Mutating a minibinder against a Glaesserella phosphotransferase family protein

The binder covered a largely hydrophobic surface on a phosphotransferase family protein from Glaesserella, made up of helices, neighbouring loops and the edge of a strand. All structures and outcomes here were computed, not measured in an assay.

Target sequence: MVSKVIYANKTSALLAWLDGQTPSHFSQPLLEKLADQLACLHRFDWQAVRSTTKLTTLNLAERCQFLWQNLPLETQNSLNFTPPFQQISPYQQAICHHDIHLANLVEQDEKLFLIDWEYAAISDPALELALLFHNNPLSAEQKAFFLARYFAKSGFDPTACVAKMVEYQPEIEKLNRLWFRLSHFFDTIFQT

Starting binder, 64 residues: MKVRKFASLEEVVKSGLLGTPVALTMDKDELVLYFGRESGDKREFFYMVERDDGSYEVYELEDD

Computed backbone of the complex, before any changes:
């Protein structure tokens, strides 16, 4: 769950620069811009900038394990899954945002800005796309349109990427349930 | 606003101007990455444009 800590990305300069509108839905022009941005981002030479950007590598199974072990025992026992979490070898590595949804998009001057990079890491573009599709209300037609444009722009192999996206889906479902339970646990503790 | 030009991404990295990503956009088909970093008691923000000719430009955002 994205928390109020999004305010930590509120820089006076960035906020002063971005006074546009958060989009209300995924229009076709928005999907075109987003697909192009991600295609270019995922092709960007992350290895060259890794040391200065302080981005870490995300391993989904390790992330799930970390969240799981921080749950109370009774919550762990209520889940219909337990460790070990499935290790999935990335088909590609890139800078990935990992938290794309309408609230993290701003439209200004015919440009689309993707903000709130607190979950960004080096990971698999297939994981990014699978998260995008899992966390947003996109139709099958919208997903097909997005992927066609993304692959045309990026040049990545559609077959390899889509196969990897399918592999990630069950683990993303576990991730989301773990995150929901952890955030609910903390909310319960601090609400009296 | 300061701008610096670099012939390669390696030179951008050596400059020490980049930090943690904070925003992404595109301008006329050129990728634009925004970065934030700590500098003394202030946060500094930069954006980098990857130009079509393979060069890079880094701009400092003024913090007021």
């Amino acid at each position: 769950m994205v928390s109020k800590v999004i305010y930590a990305n509120k820089t006076s300069a960035l906020l002063a620069w971005l006074d546009g509108q958060t989009p209300s839905h995924f229009s076709q022009p928005l999907l075109e811009k987003l697909a192009d941005q991600l295609a270019c981002l995922h092709r960007f030479d992350w290895q060259a900038v890794r040391s200065t950007t302080k981005l870490t590598t995300l391993n989904l199974a390790e992330r799930c394990q970390f969240l799981w072990q921080n749950l109370p025992l009774e919550t762990q026992n209520s889940l219909n899954f337990t460790p070990p979490f499935q290790q999935i070898s990335p088909y590609q590595q890139a800078i990935c945002h990992h938290d794309i949804h309408l609230a993290n998009l701003v439209e200004q001057d015919e440009k689309l800005f993707l903000i709130d990079w607190e979950y960004a890491a080096i990971s698999d573009p297939a994981l990014e796309l699978a998260l995008l599709f899992h966390n947003n209300p996109l139709s099958a037609e919208q997903k097909a349109f997005f992927l066609a444009r993304y692959f045309a722009k990026s040049g990545f192999d559609p077959t390899a990427c889509v196969a990897k996206m399918v592999e990630y889906q069950p683990e993303i479902e576990k991730l989301n349930r773990l995150w929901f339970r952890l955030s609910h646990f903390f909310d319960t503790i601090f609400q009296t | 606003m300061k701008v610096r030009k670099f012939a390669s991404l390696e030179e951008v990295v050596k400059s020490g101007l980049l930090g943690t990503p904070v925003a992404l956009t595109m301008d006329k088909d050129e990728l634009v990455l925004y970065f934030g970093r700590e500098s003394g008691d202030k946060r500094e923000f930069f954006y980098m444009v990857e130009r079509d000719d393979g060069s890079y430009e880094v701009y400092e955002l003024e913090d007021d």

Each round made one mutation in the reference, the best binder up to that point. Mutated residues belong to the binder, and the partners named for them belong to the target.

The first round changed leucine 24 to lysine. On the binder's second strand, Leu24 lay against Gln37, Leu41, Leu114 and Trp117 and shared a backbone hydrogen bond with Leu114. The mutation was expected to make binding far weaker. No reliable bound arrangement emerged, probably because a charge is costly to bury among these mostly nonpolar neighbours.

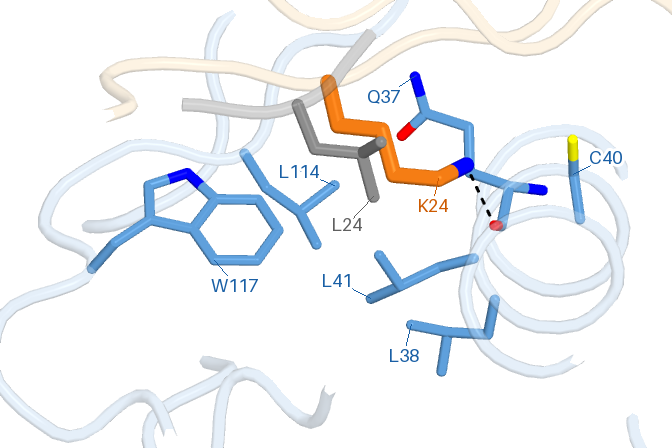
Leucine 24 to lysine near target Gln37, Leu41, Leu114 and Trp117, with the old side chain gray, the new one orange and target residues blue. The close-ups each come from a single predicted structure, whose polar contacts are dashed; the text follows the consensus of the predictions, so the two can differ.

Next came valine 13 to serine, in the first helix, where the valine rested on Val49 and Thr52. Predicted affinity dropped sharply. Serine kept Val49 and hydrogen-bonded to the Ala48 backbone, but lost Thr52, and binder Leu33 left target Phe44. The new bond apparently could not make up for the lost nonpolar surface.

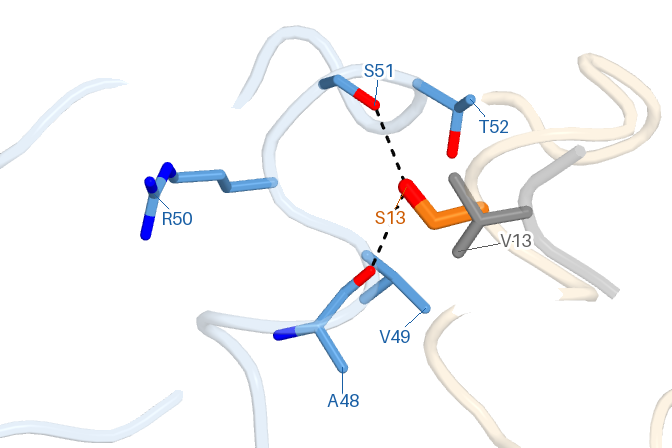
Valine 13 to serine, with target Ala48, Val49 and Thr52.

Leucine 33 to lysine replaced a third-strand residue that leaned on Phe44. This variant fell far short of the reference in modelled binding and could not be placed with confidence. The likely trouble was a charged group in a hydrophobic patch.

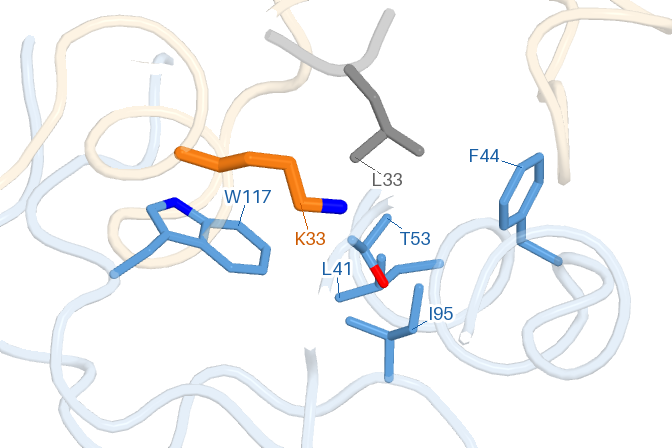
Leucine 33 to lysine, laid onto the earlier design's pose, with target Leu41, Phe44 and Trp117.

Alanine 23 to serine altered a second-strand residue that only grazed Leu14, Leu114, Ile115 and Trp117. The predicted grip was much looser, and the binder's position became uncertain. Such faint contacts hardly explain this, though a hydroxyl may have been unwelcome in nonpolar surroundings.

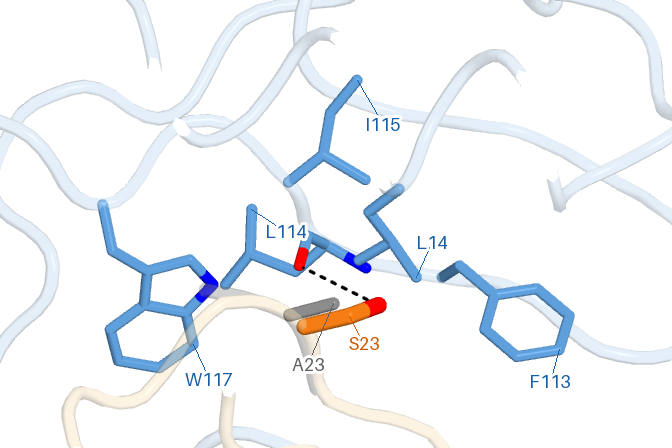
Alanine 23 to serine, with target Leu14, Leu114, Ile115 and Trp117.

Further along that strand, methionine 26 to arginine replaced a side chain lying across Asp36, Gln37 and Cys40. Computed engagement was greatly reduced, with no dependable complex. Despite the nearby aspartate, this helix face seemed to suit a flexible, uncharged chain better than a bulky cation.

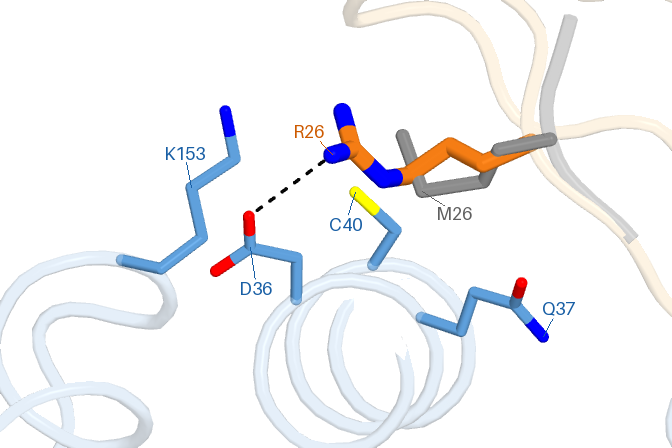
Methionine 26 to arginine, with target Asp36, Gln37 and Cys40.

Leucine 31 to valine shortened a third-strand residue that reached Cys40, Leu41 and Phe44. When it was modelled, the complex was strongly destabilized. Valine retained only Cys40, and binder Leu33 also lost Phe44. The site evidently needed reach as well as hydrophobicity.

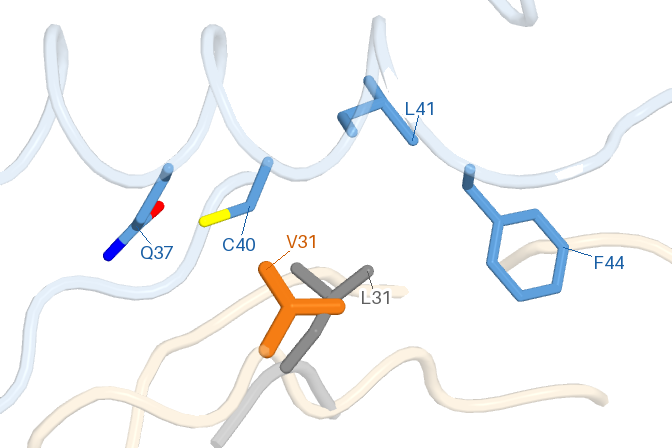
Leucine 31 to valine, with target Cys40, Leu41 and Phe44.

Glycine 19 to methionine added a side chain to a loop that skimmed Thr52 and Thr53. There was reason to expect weaker binding. Methionine merely brushed those residues and Lys54. Binder Leu18 gained a backbone hydrogen bond to Thr52, but binder Phe35 lost Thr53. Perhaps the loop depended on glycine's flexibility.

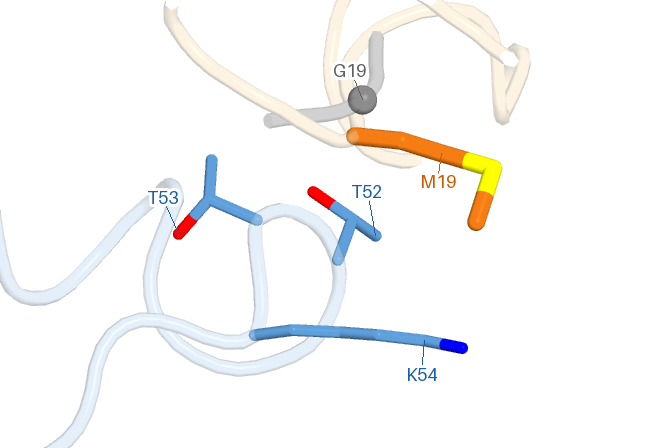
Glycine 19 to methionine, with target Thr52, Thr53 and Lys54.

The following round tried threonine 25 to isoleucine. This second-strand threonine hydrogen-bonded to the Leu112 backbone and touched Phe113. The mutation was predicted to lower affinity severely, and no trustworthy placement was found. Isoleucine is also beta-branched but has no hydroxyl, which suggested that the hydrogen bond mattered.

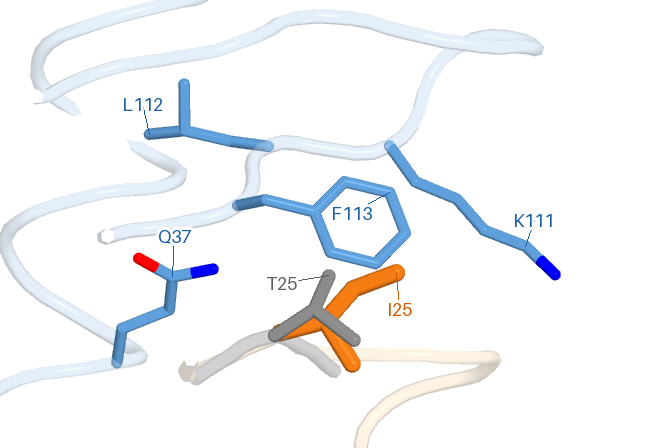
Threonine 25 to isoleucine, with target Lys111, Leu112 and Phe113.

Leucine 9 to valine trimmed a first-helix residue nestled among Phe44, Asp45, Ala48 and Val49. The variant underperformed the reference in predicted binding. Valine reached only Ala48, and the binder shifted, its Leu31 and Leu33 leaving Phe44 and its Leu33 meeting Trp117. The longer leucine had probably helped seat the whole cluster.

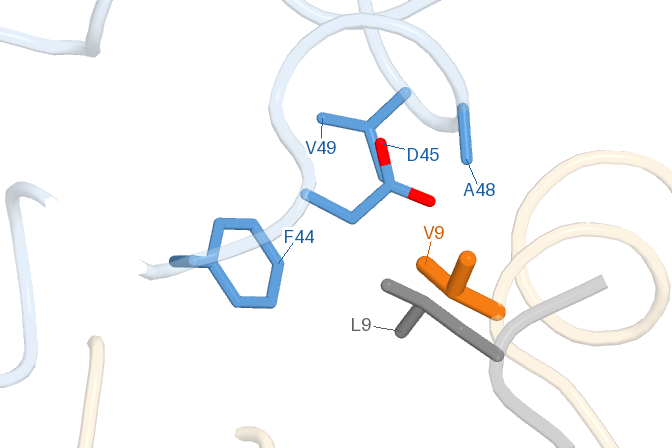
Leucine 9 to valine, with target Phe44, Asp45, Ala48 and Val49.

Threonine 20 to glutamine changed a residue early in the second strand that was in marginal contact with Thr53. The computed grip was tighter than before, and this variant became the reference. Glutamine only lightly touched Thr53 and Lys54. A longer polar chain may suit this rim, but the contacts did not explain the gain.

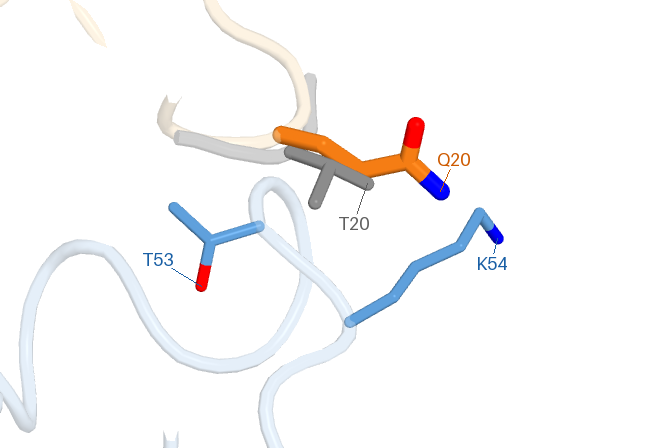
Threonine 20 to glutamine, with target Thr53 and Lys54.

With Gln20 in place, threonine 25 to methionine revisited the residue that bonded to Leu112 and touched Phe113. Modelled engagement fell far below the reference. Methionine lay against Lys111 and Phe113 but lost the hydrogen bond, and binder Met26 slipped off Asp36. As with isoleucine, nonpolar bulk seemed a poor substitute for the hydroxyl.

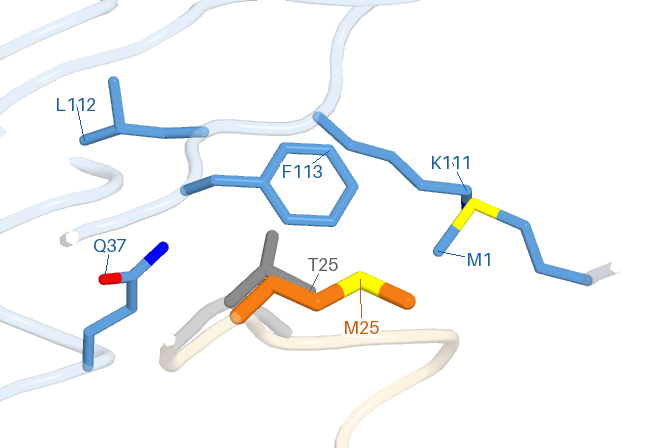
Threonine 25 to methionine, with target Lys111, Leu112 and Phe113.

Tyrosine 56 to aspartate replaced a fifth-strand residue at the fringe of Phe44. The modelled complex was destabilized. Aspartate stayed equally peripheral, but binder Leu9 lost Phe44 and Asp45, and binder Val13 lost Val49, while binder residues 18 to 20 gained contacts with Thr52 and Lys54. The tyrosine may have acted indirectly, supporting the binder's helix.

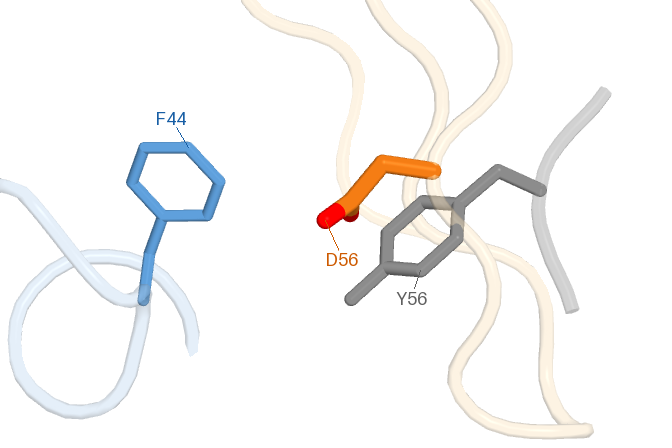
Tyrosine 56 to aspartate, with target Phe44.

Methionine 48 to phenylalanine put a ring on the fourth strand, where methionine met Phe44. Binding was expected to be much weaker. The ring still touched Phe44, and binder Gln20 drew closer to Thr53 and Lys54, but binder Leu9 lost Asp45 and binder Met26 lost Asp36. A rigid ring possibly fitted less well than pliable methionine.

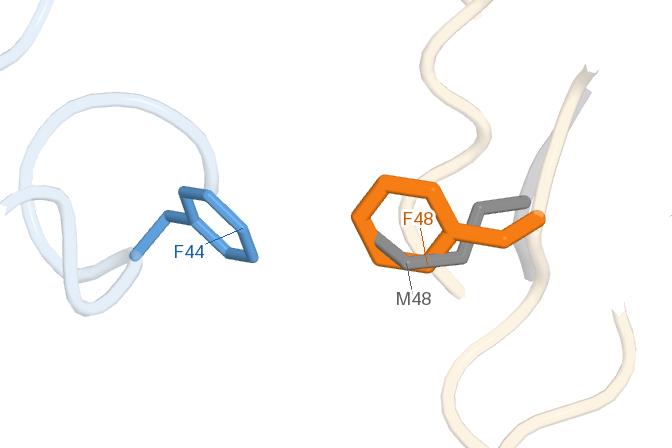
Methionine 48 to phenylalanine, with target Phe44.

Leucine 31 to glutamine returned to a residue that, in this reference, contacted Cys40 and Phe44. Predicted affinity was much lower, and the binder had no well-defined position. Taken with the valine result, this suggested that the site required both length and nonpolar character.

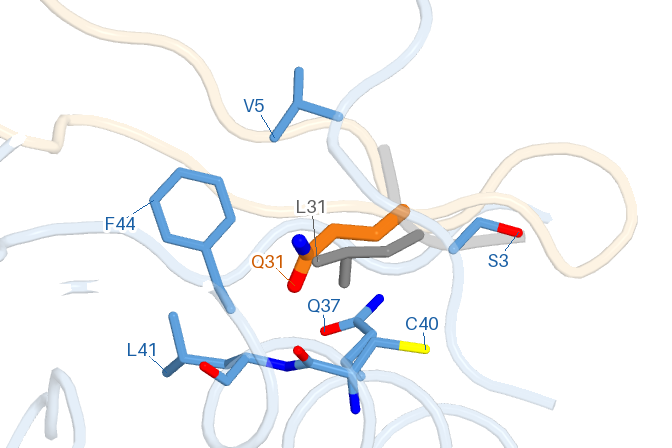
Leucine 31 to glutamine, with target Cys40, Leu41 and Phe44.

Proline 21 to isoleucine altered a second-strand residue resting on Leu55 and Trp117. The variant outperformed the reference in predicted binding and replaced it. Isoleucine kept Trp117 and exchanged Leu55 for Ile95. It plausibly filled this hydrophobic spot better, and it also favors strand geometry more than proline does.

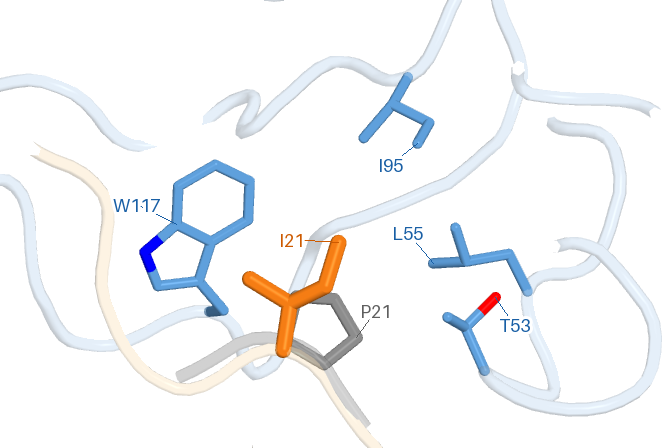
Proline 21 to isoleucine, with target Leu55, Ile95 and Trp117.

On that background came leucine 24 to serine, at the residue cradled by Gln37, Leu41, Leu114 and Trp117. The predicted grip was about the same, and the reference stayed. Serine gave up the packing against Leu41 and Leu114 but kept Trp117 and the backbone bond to Leu114. Both it and the backbone of binder Thr25 hydrogen-bonded to Gln37, which may have compensated. Lysine's earlier problem was therefore probably its charge or length.

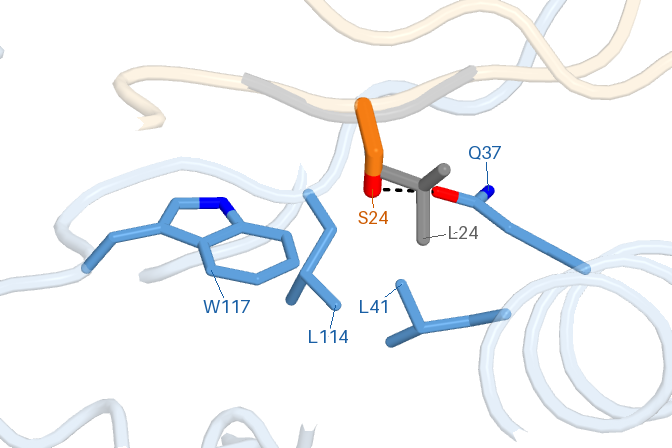
Leucine 24 to serine, with target Gln37, Leu41, Leu114 and Trp117.

The best design carried threonine 20 to glutamine and proline 21 to isoleucine. It was predicted to bind far better than the starting binder, with a confidently modelled interface.

Final binder: MKVRKFASLEEVVKSGLLGQIVALTMDKDELVLYFGRESGDKREFFYMVERDDGSYEVYELEDD

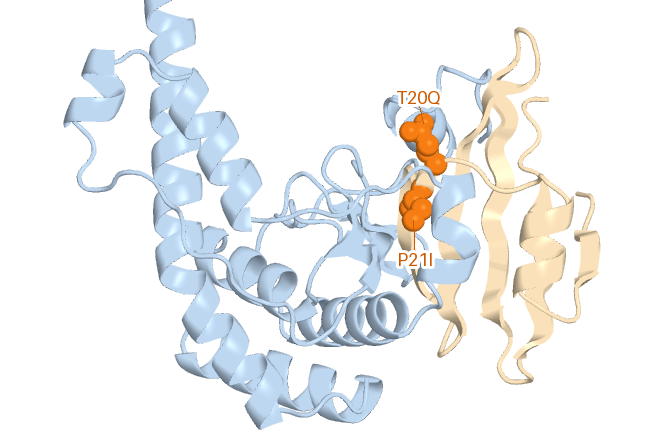
The whole final complex, with the target pale blue, the binder pale orange and the mutated side chains, Gln20 and Ile21, as orange spheres.

The predictions favor a hydrophobic cluster around target Phe44, with leucines at binder positions 9, 31 and 33 and a flexible methionine at 48, flanked by Val13 against target Val49. They also favor a second strand that bonds to the target's strand edge through the backbone at 24 and the threonine hydroxyl at 25. Along that strand, the preferred residues were glutamine at 20, isoleucine at 21 against target Ile95 and Trp117, alanine at 23, leucine or serine at 24, and methionine at 26. Gly19 and Tyr56 seemed worth keeping despite their faint contacts. The predictions argue against positive charge at 24, 26 or 33, shorter side chains at 9 or 31, polar ones at 13, 23 or 31, a nonpolar one at 25, and a rigid ring at 48.